# Designing a nanobody against dynein regulator LIS1

The target was dynein regulator LIS1 from Asteroideae, possibly a single domain of it.

Target sequence: MCLWDWENGWECTKTFEGHEHYVMQVAFNPRDTNAFASVSLDSTIKFWDLGSLVPRLSINAHEKGLNNVEFCYIEQKLYFITGSDDYTAKVWDYDTMTCVQTLEGHTNNVTSIQYVKSDVSFIITGSEDKTVCIWNGPTHKLDHVFTSELGRIWTIVFIKDSSEIILGCDEGILVGQVTATHP

Starting nanobody, numbered sequentially along the chain: QVQLVESGGGLVQTGGSLRLSCAASGRTSSLRAMGWFRQAPGKEREFVSSILWSVPLAFYANSVKGRFTISRDNAKNTVYLQMNSLKAEDTAVYYCAAHDKLSSRIMHEDWYNYWGQGTQVTVSS

Predicted complex (target, then binder):
């Protein structure tokens, strides 16, 4: 993984090494903009500071490769959610680095995760099983499973300004709208 | 067994607005999603909008996005469809539908197992 200086001809100023397979995603810590996490098909999540080339922590988070990581606040406490080729997602307490819930329901690789803060907060997961799972935020219980009808799910993005969820699929885009409880 | 009753249809001019309501009764505690479909004369019934019952996530057909808004009142077991900026092509019978199963194809009528009788919406130029 490289840190690039776009102001000086896109020069790579730092190289972060340590993963033993493809790095599938990086995410910055919303509590500390100098800290980030990386997930890899080597079944690990690693935590880094921009000021160091050595990972601060490495966790064997799943039995198979990791595809996605999402930081979120639940009742002002920082969590992160991981998605894996072991068909599960896991919810982690950031301060203790312990798994608080395993999300089981998908029948193929979990490729995408989004936490949505709303009046009833929820976790949305996408998979190569062509389904989307909706998990209740507070209870982590599976609420709904539906097909995209557009093939496998590869990415989920929440657009805060419009409150839209974009699902990127093999054959197109499915758009969901998070409704406000303000009537 | 769940019964659905639509209301709020009628005649409106292009650019106008209508609000449809669908009240659910019976064994409503098992509901997981509700939605709206429409059928114009000589056409197949098509998806309009749906909303999940326990989390605030909604979906819209491309033809109505930005103009129609689905909402729910779980205390009254009712969903609403606010239809703004109406066009002649919105003329149809609008059907309320509900689904009580964990797994579904949220945009396909075949996965909805409860249906209302429909309410006519006519948009005149």
């Amino acid at each position: 993984m490289c840190l690039w200086d776009w102001e000086n001809g896109w020069e790579c100023t730092k190289t972060f090494e340590g993963h033993e397979h493809y790095v599938m995603q990086v995410a910055f810590n919303p509590r500390d903009t100098n800290a980030f996490a990386s997930v890899s098909l080597d079944s690990t999540i690693k935590f880094w500071d921009l000021g160091s080339l050595v990972p601060r922590l490495s966790i064997n988070a799943h039995e198979k490769g990791l595809n996605n990581v999402e930081f979120c606040y639940i009742e002002q406490k920082l969590y992160f959610i991981t998605g894996s080729d072991d068909y599960t997602a896991k919810v982690w307490d950031y301060d203790t680095m312990t798994c608080v819930q395993t999300l089981e329901g998908h029948t193929n690789n979990v490729t995408s995760i989004q936490y949505v803060k709303s009046d009833v907060s929820f976790i949305i997961t996408g998979s190569e099983d062509k389904t989307v799972c909706i998990w209740n935020g507070p209870t982590h219980k599976l609420d709904h499973v539906f097909t995209s009808e557009l093939g496998r799910i590869w990415t989920i993005v929440f657009i805060k300004d419009s409150s839209e969820i974009i699902l990127g699929c093999d054959e197109g885009i499915l758009v969901g709208q998070v409704t406000a409880t303000h009537p | 067994q769940v019964q659905l009753v639509e209301s709020g249809g009628g005649l409106v001019q292009t650019g106008g607005s209508l609000r449809l309501s669908c009240a659910a009764s019976g064994r409503t505690s098992s509901l997981r999603a509700m939605g709206w479909f429409r059928q114009a004369p000589g056409k197949e019934r098509e998806f309009v909008s749906s909303i999940l019952w326990s989390v605030p996530l909604a979906f819209y057909a491309n033809s109505v996005k930005g103009r129609f808004t689905i909402s729910r009142d779980n205390a009254k077991n009712t969903v609403y469809l606010q239809m703004n900026s109406l066009k002649a092509e919105d003329t149809a019978v609008y059907y309320c539908a509900a689904h009580d199963k964990l797994s579904s194809r949220i945009m396909h009528e075949d996965w909805y197992n409860y249906w209302g009788q429909g309410t006519q919406v006519t948009v005149s130029s």

All structures and binding changes here are computed predictions, not experimental observations.

## Trial 1: P56->G + I106->L

This pair ranked higher than the starting design and became the parent, the design on which further swaps were made. In CDR2, P56 had packed against target V120 and F122. Glycine gave that up but kept the backbone hydrogen bond to target T179 and added another, perhaps through its greater flexibility. In CDR3, I106 had only grazed the target, whereas leucine rested on target F146. Either swap could account for the gain.

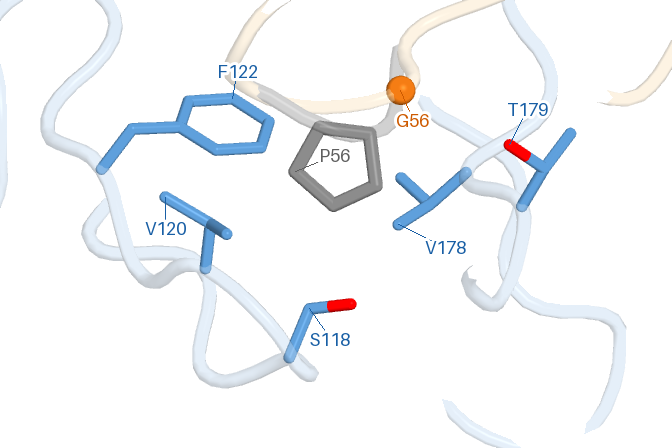
P56->G near target V120, F122 and T179, with the old side chain gray, the new one orange and target residues blue. Here and below, any dashes link polar atoms that lie close in one sampled model; only those that persist from model to model count as bonds in the text.

## Trial 2: L52->Y + W53->N + L57->M

The variant was expected to be a much weaker binder than the parent. At CDR2 position 52, tyrosine kept target H144 but traded target I134 for F146. Methionine at 57 retained target I165 and reached I134 and F146, but left G176. Neither residue at 53 held a steady contact. The larger or longer replacements may have fitted the hydrophobic surface less well than the leucines.

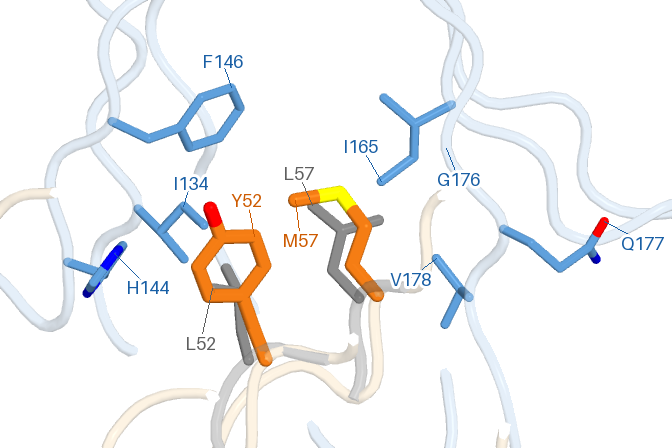
L57->M and L52->Y among target I134, H144, F146, I165 and G176.

## Trial 3: S103->G + R105->S

The ranking was essentially unchanged, and the parent stayed. Serine and glycine at CDR3 position 103 both merely brushed target V145. Binder R105 had formed a salt bridge with target E149, which serine replaced with a hydrogen bond. That charge pair therefore seemed dispensable.

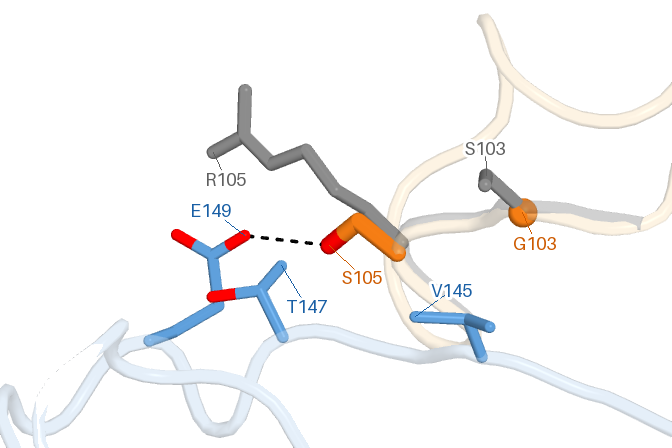
R105->S and S103->G beside target V145, T147 and E149.

## Trial 4: L57->R + F59->T + L102->Y

These swaps ranked far lower, and the variant could not be placed reliably on the target. In the parent, L57 had lain against target I165 and G176, F59 against target F146 and L174 to G176, and L102 against target L142 and H144. Adding charge or polarity at three nonpolar positions plausibly undermined the interface.

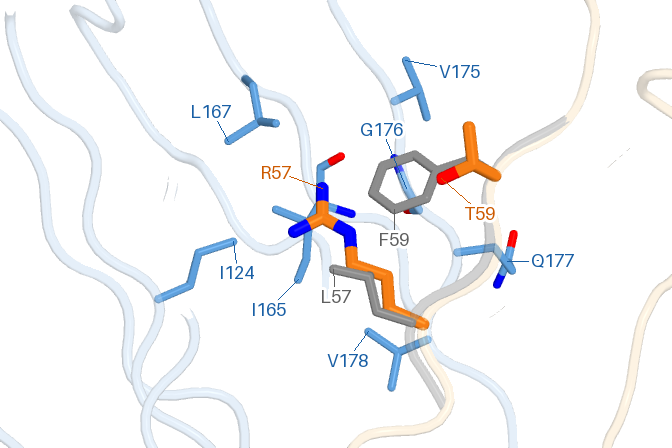
L57->R and F59->T overlaid on the parent's pose, near target I165, V175 and G176.

## Trial 5: F59->L + R105->A

A weaker binder was expected from this pair. Leucine at 59 still reached target F146 and L174, but not V175 and G176, which the phenylalanine ring had covered. Alanine at 105 touched target E149 without a salt bridge. Since trial 3 had tolerated losing that bridge, the smaller side chain at 59 was the likelier cause.

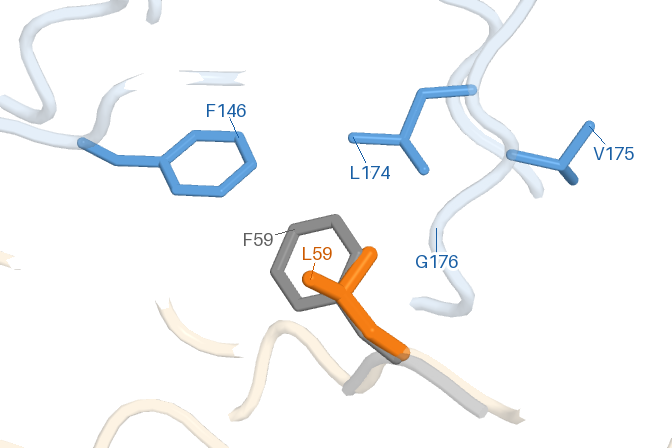
F59->L facing target F146, L174, V175 and G176.

## Trial 6: S54->T + V55->I + F59->L

This CDR2 variant ranked far below the parent. Threonine at 54 lost the serine's hydrogen bond to target D143, while isoleucine at 55 packed on target F122 and I134 as valine had. Leucine at 59 now only skimmed target L174 to G176. The added bulk at 54 and 55 may have shifted the loop, compounding the loss of the ring.

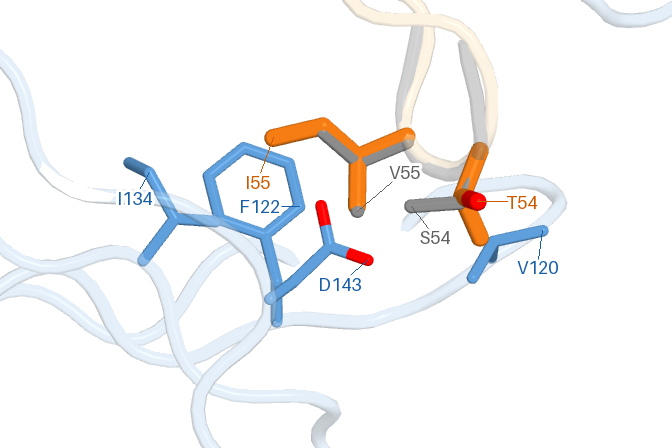
V55->I and S54->T near target F122, I134 and D143.

## Trial 7: R32->K + M107->R

The result was expected to be a weaker binder. In CDR1, R32 had hydrogen-bonded to the backbone of target D143. Lysine kept the charge but lost that bond. In CDR3, methionine at 107 had hardly met target L174, and arginine formed no salt bridge with nearby target E149. The lost bond may have contributed, as may a new charge without a partner.

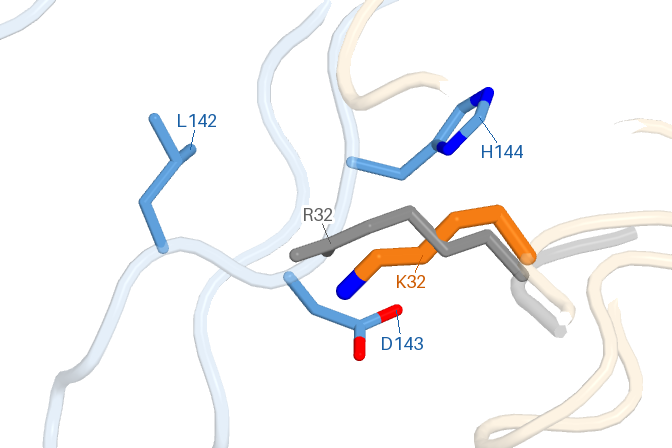
R32->K beside target L142, D143 and H144.

## Trial 8: A58->G + F59->Y + S104->R

Together these ranked much lower. Glycine at 58 kept the backbone pairing with target Q177, and tyrosine at 59 covered the same residues as phenylalanine. In CDR3, S104 had paired through its backbone with target V145 and T147, but arginine held only T147. The contacts did not fully explain so large a drop. A looser backbone at 58 or a poorly accommodated hydroxyl at 59 may have added to it.

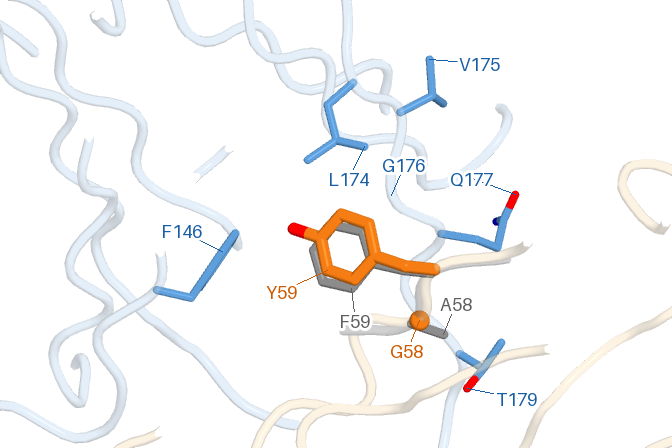
F59->Y and A58->G along target F146 and L174 to Q177.

## Trial 9: S54->N + F59->S

This design was expected to be a far weaker binder. Asparagine at 54 preserved the hydrogen bond to target D143 and also packed against it. Serine at 59, however, made no lasting contact where phenylalanine had covered target F146 and L174 to G176. Leaving that hydrophobic patch bare was the most likely cause.

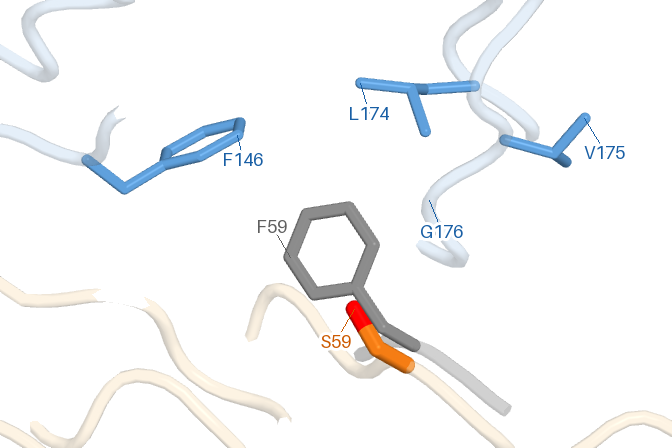
F59->S opposite target F146, L174, V175 and G176.

## Trial 10: R32->N + S103->R + S104->I

This combination ranked higher and became the new parent. Asparagine at 32 kept the bond to the backbone of target D143 and added one to target H144. Arginine at 103 packed on target V145, which serine had scarcely reached. Isoleucine at 104 retained the backbone pairing with target V145 and T147 while adding contact with F146. Its branched, nonpolar side chain suits both an extended backbone and an aromatic neighbor, though no swap was tested alone. Elsewhere, binder S54 switched its hydrogen bond from target D143 to H144, and binder L57 reached target V178.

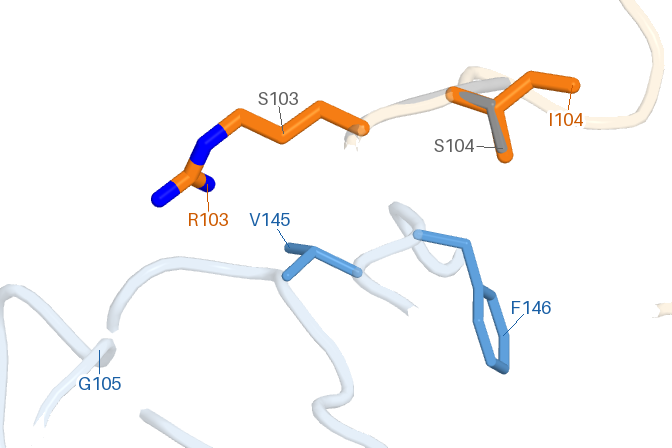
S104->I and S103->R next to target V145 and F146.

## Trial 11: L57->N + L102->I

The pair ranked far lower than the new parent, with no dependable bound arrangement. Binder L57 had nestled among target F146, I165 and G176 to V178, and binder L102 had lain along target L142 to V145. A polar amide in the largely hydrophobic site at 57 was a plausible cause, though altered branching at 102 could also have mattered.

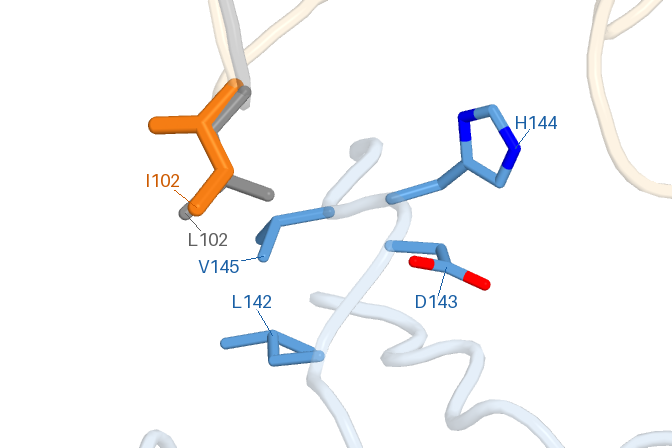
L102->I overlaid on the parent's pose, beside target L142 to V145.

## Trial 12: V55->H + F59->I + L102->H

A much weaker binder was expected here. Histidine at 55 kept target F122 and I134 and gained a hydrogen bond to D143. Isoleucine at 59, however, held only target L174. Histidine at 102 kept the backbone pairing with target V145 but packed only on D143, and binder N32 lost both its hydrogen bonds. The new polar contacts apparently could not offset these losses.

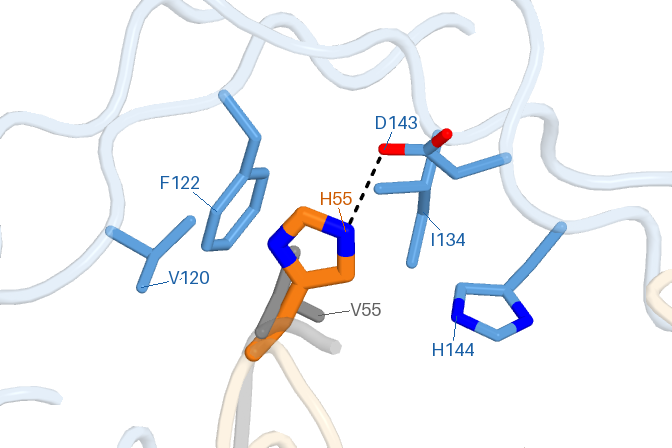
V55->H near target F122, I134 and D143.

## Trial 13: N32->K + W53->L

This variant ranked about level with the parent, which was retained. Lysine at 32 kept the bond to the backbone of target D143, unlike in trial 7, and packed on target H144 instead of hydrogen-bonding to it. Tryptophan and leucine at 53 both only grazed target H144, suggesting that the large ring contributed little.

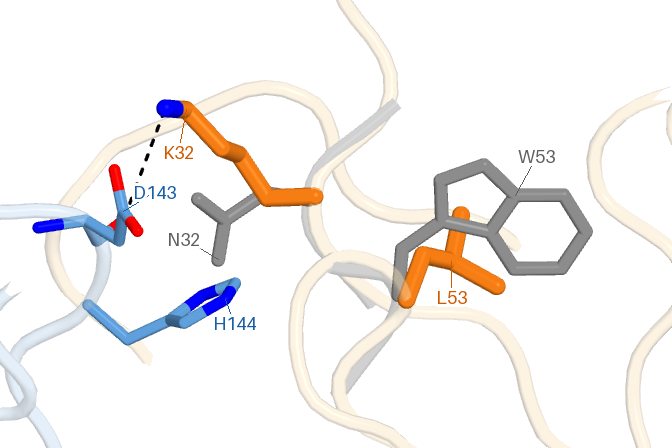
N32->K and W53->L beside target D143 and H144.

## Trial 14: I51->L + L102->I + I104->A

These swaps ranked lower. CDR2 position 51 stayed at the fringe of target T179. Isoleucine at 102 kept target L142 and D143 but stopped packing on H144 and V145. Alanine at 104 lost both the contact with target F146 and the backbone pairing with T147, so a looser CDR3 probably explained the decline. Because this variant still docked with L102->I, L57->N looked the more disruptive swap in trial 11.

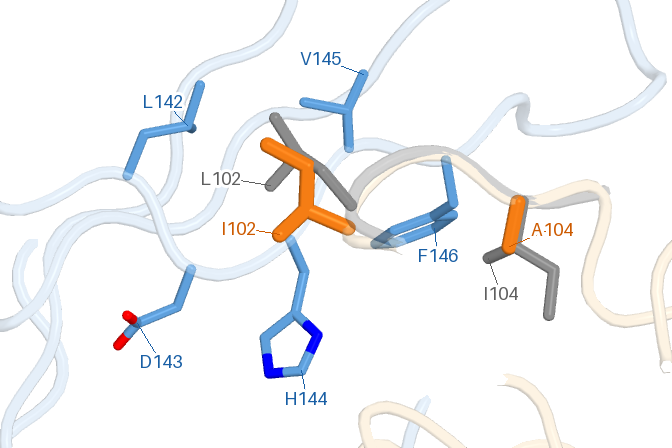
L102->I and I104->A along target L142 to F146.

## Trial 15: G56->S + L57->Y + H108->R

The variant ranked far lower, and its position on the target was uncertain. In the parent, G56 had bonded through its backbone to target T179, L57 had filled the site by target I165, and CDR3 residue H108 had hydrogen-bonded to target E149. Tyrosine may have been too bulky at 57, or serine may have restricted the backbone at 56, but there were no trustworthy new contacts to check.

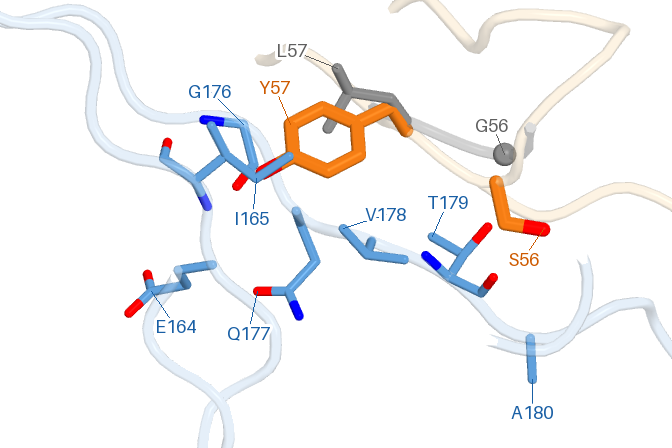
L57->Y and G56->S overlaid on the parent's pose, near target I165 and G176 to T179.

## Trial 16: S54->A + L102->F

This pair was expected to be a weaker binder. Alanine at 54 lacked the serine hydroxyl, although it packed on target D143 and H144 and bonded to H144 through its backbone. Phenylalanine at 102 kept target L142 and V145 but lost D143 and H144. The rigid ring may have followed this stretch less closely than leucine did.

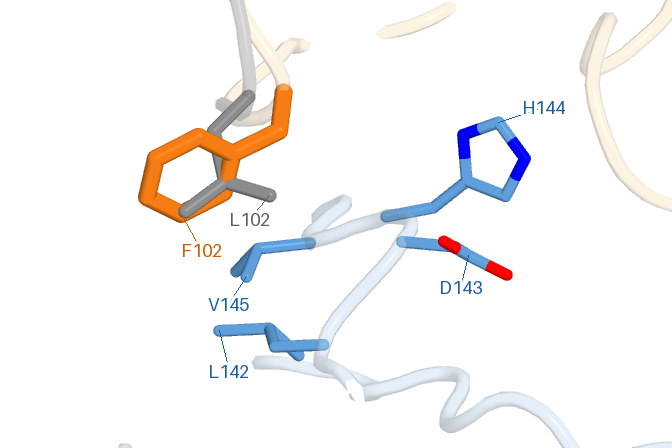
L102->F against target L142, D143, H144 and V145.

## Trial 17: N32->K + L52->I

The design ranked below the parent. Lysine at 32 made the same contacts as in trial 13, where it was tolerated, which pointed toward position 52. Isoleucine there kept target H144 and F146 and added I134, but binder L57 lost target Q177 and V178. Branching closer to the backbone may have nudged CDR2 out of place.

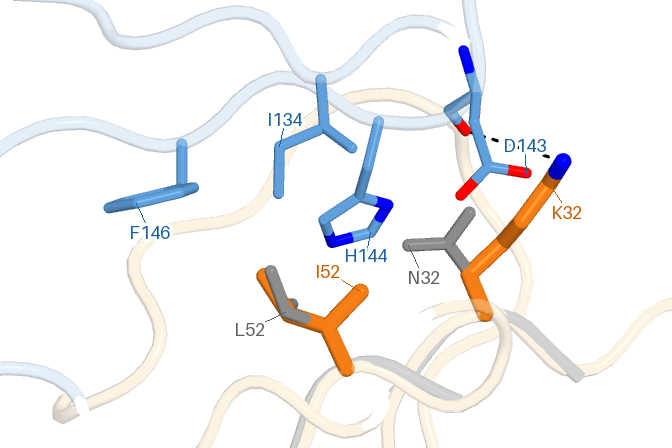
L52->I and N32->K near target I134, D143, H144 and F146.

## The final design

The best design came from trial 10 and carried R32->N + P56->G + S103->R + S104->I + I106->L. It ranked far higher than the start, with a confidently predicted interface.

Final sequence: QVQLVESGGGLVQTGGSLRLSCAASGRTSSLNAMGWFRQAPGKEREFVSSILWSVGLAFYANSVKGRFTISRDNAKNTVYLQMNSLKAEDTAVYYCAAHDKLRIRLMHEDWYNYWGQGTQVTVSS

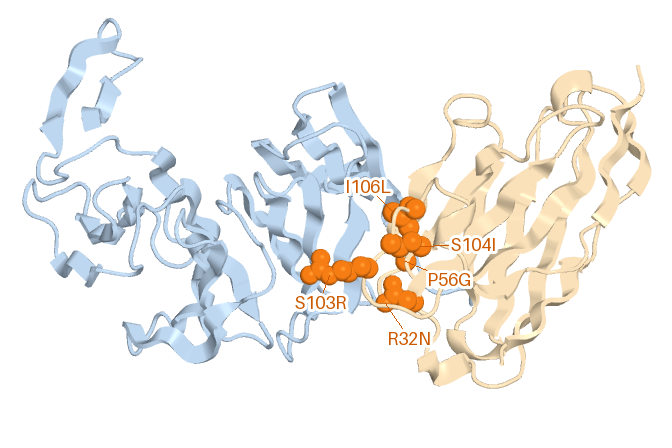
The whole final complex, with the target pale blue, the binder pale orange and side chains that differ from the start as orange spheres.

## What this target wants from a binder

The predictions favored backbone pairing along two target segments, with closely fitting hydrophobic side chains around target F146. Binder G56 and A58 paired with target T179 and Q177, while binder L102 and I104 paired with target V145 and T147.

The clearest preferences were for leucine at binder positions 57 and 102 and phenylalanine at 59. Every variant replacing one of these ranked lower, though always alongside other swaps. L57 sat by target I165, F59 covered target L174 to G176, and L102 followed target L142 to V145. Binder L52, I104 and L106 added nonpolar packing on target F146, and binder V55 covered target F122 and I134.

At the edge, the favored design used small polar residues, N32 and S54, to hydrogen-bond with target D143 and H144. Binder positions 32, 53, 103 and 105 allowed some variation, and the salt bridge to target E149 appeared optional.

The predictions argued against polar or charged groups at binder positions 57, 59 and 102, against shrinking the ring at 59, and against even conservative changes of shape at 52 and 102.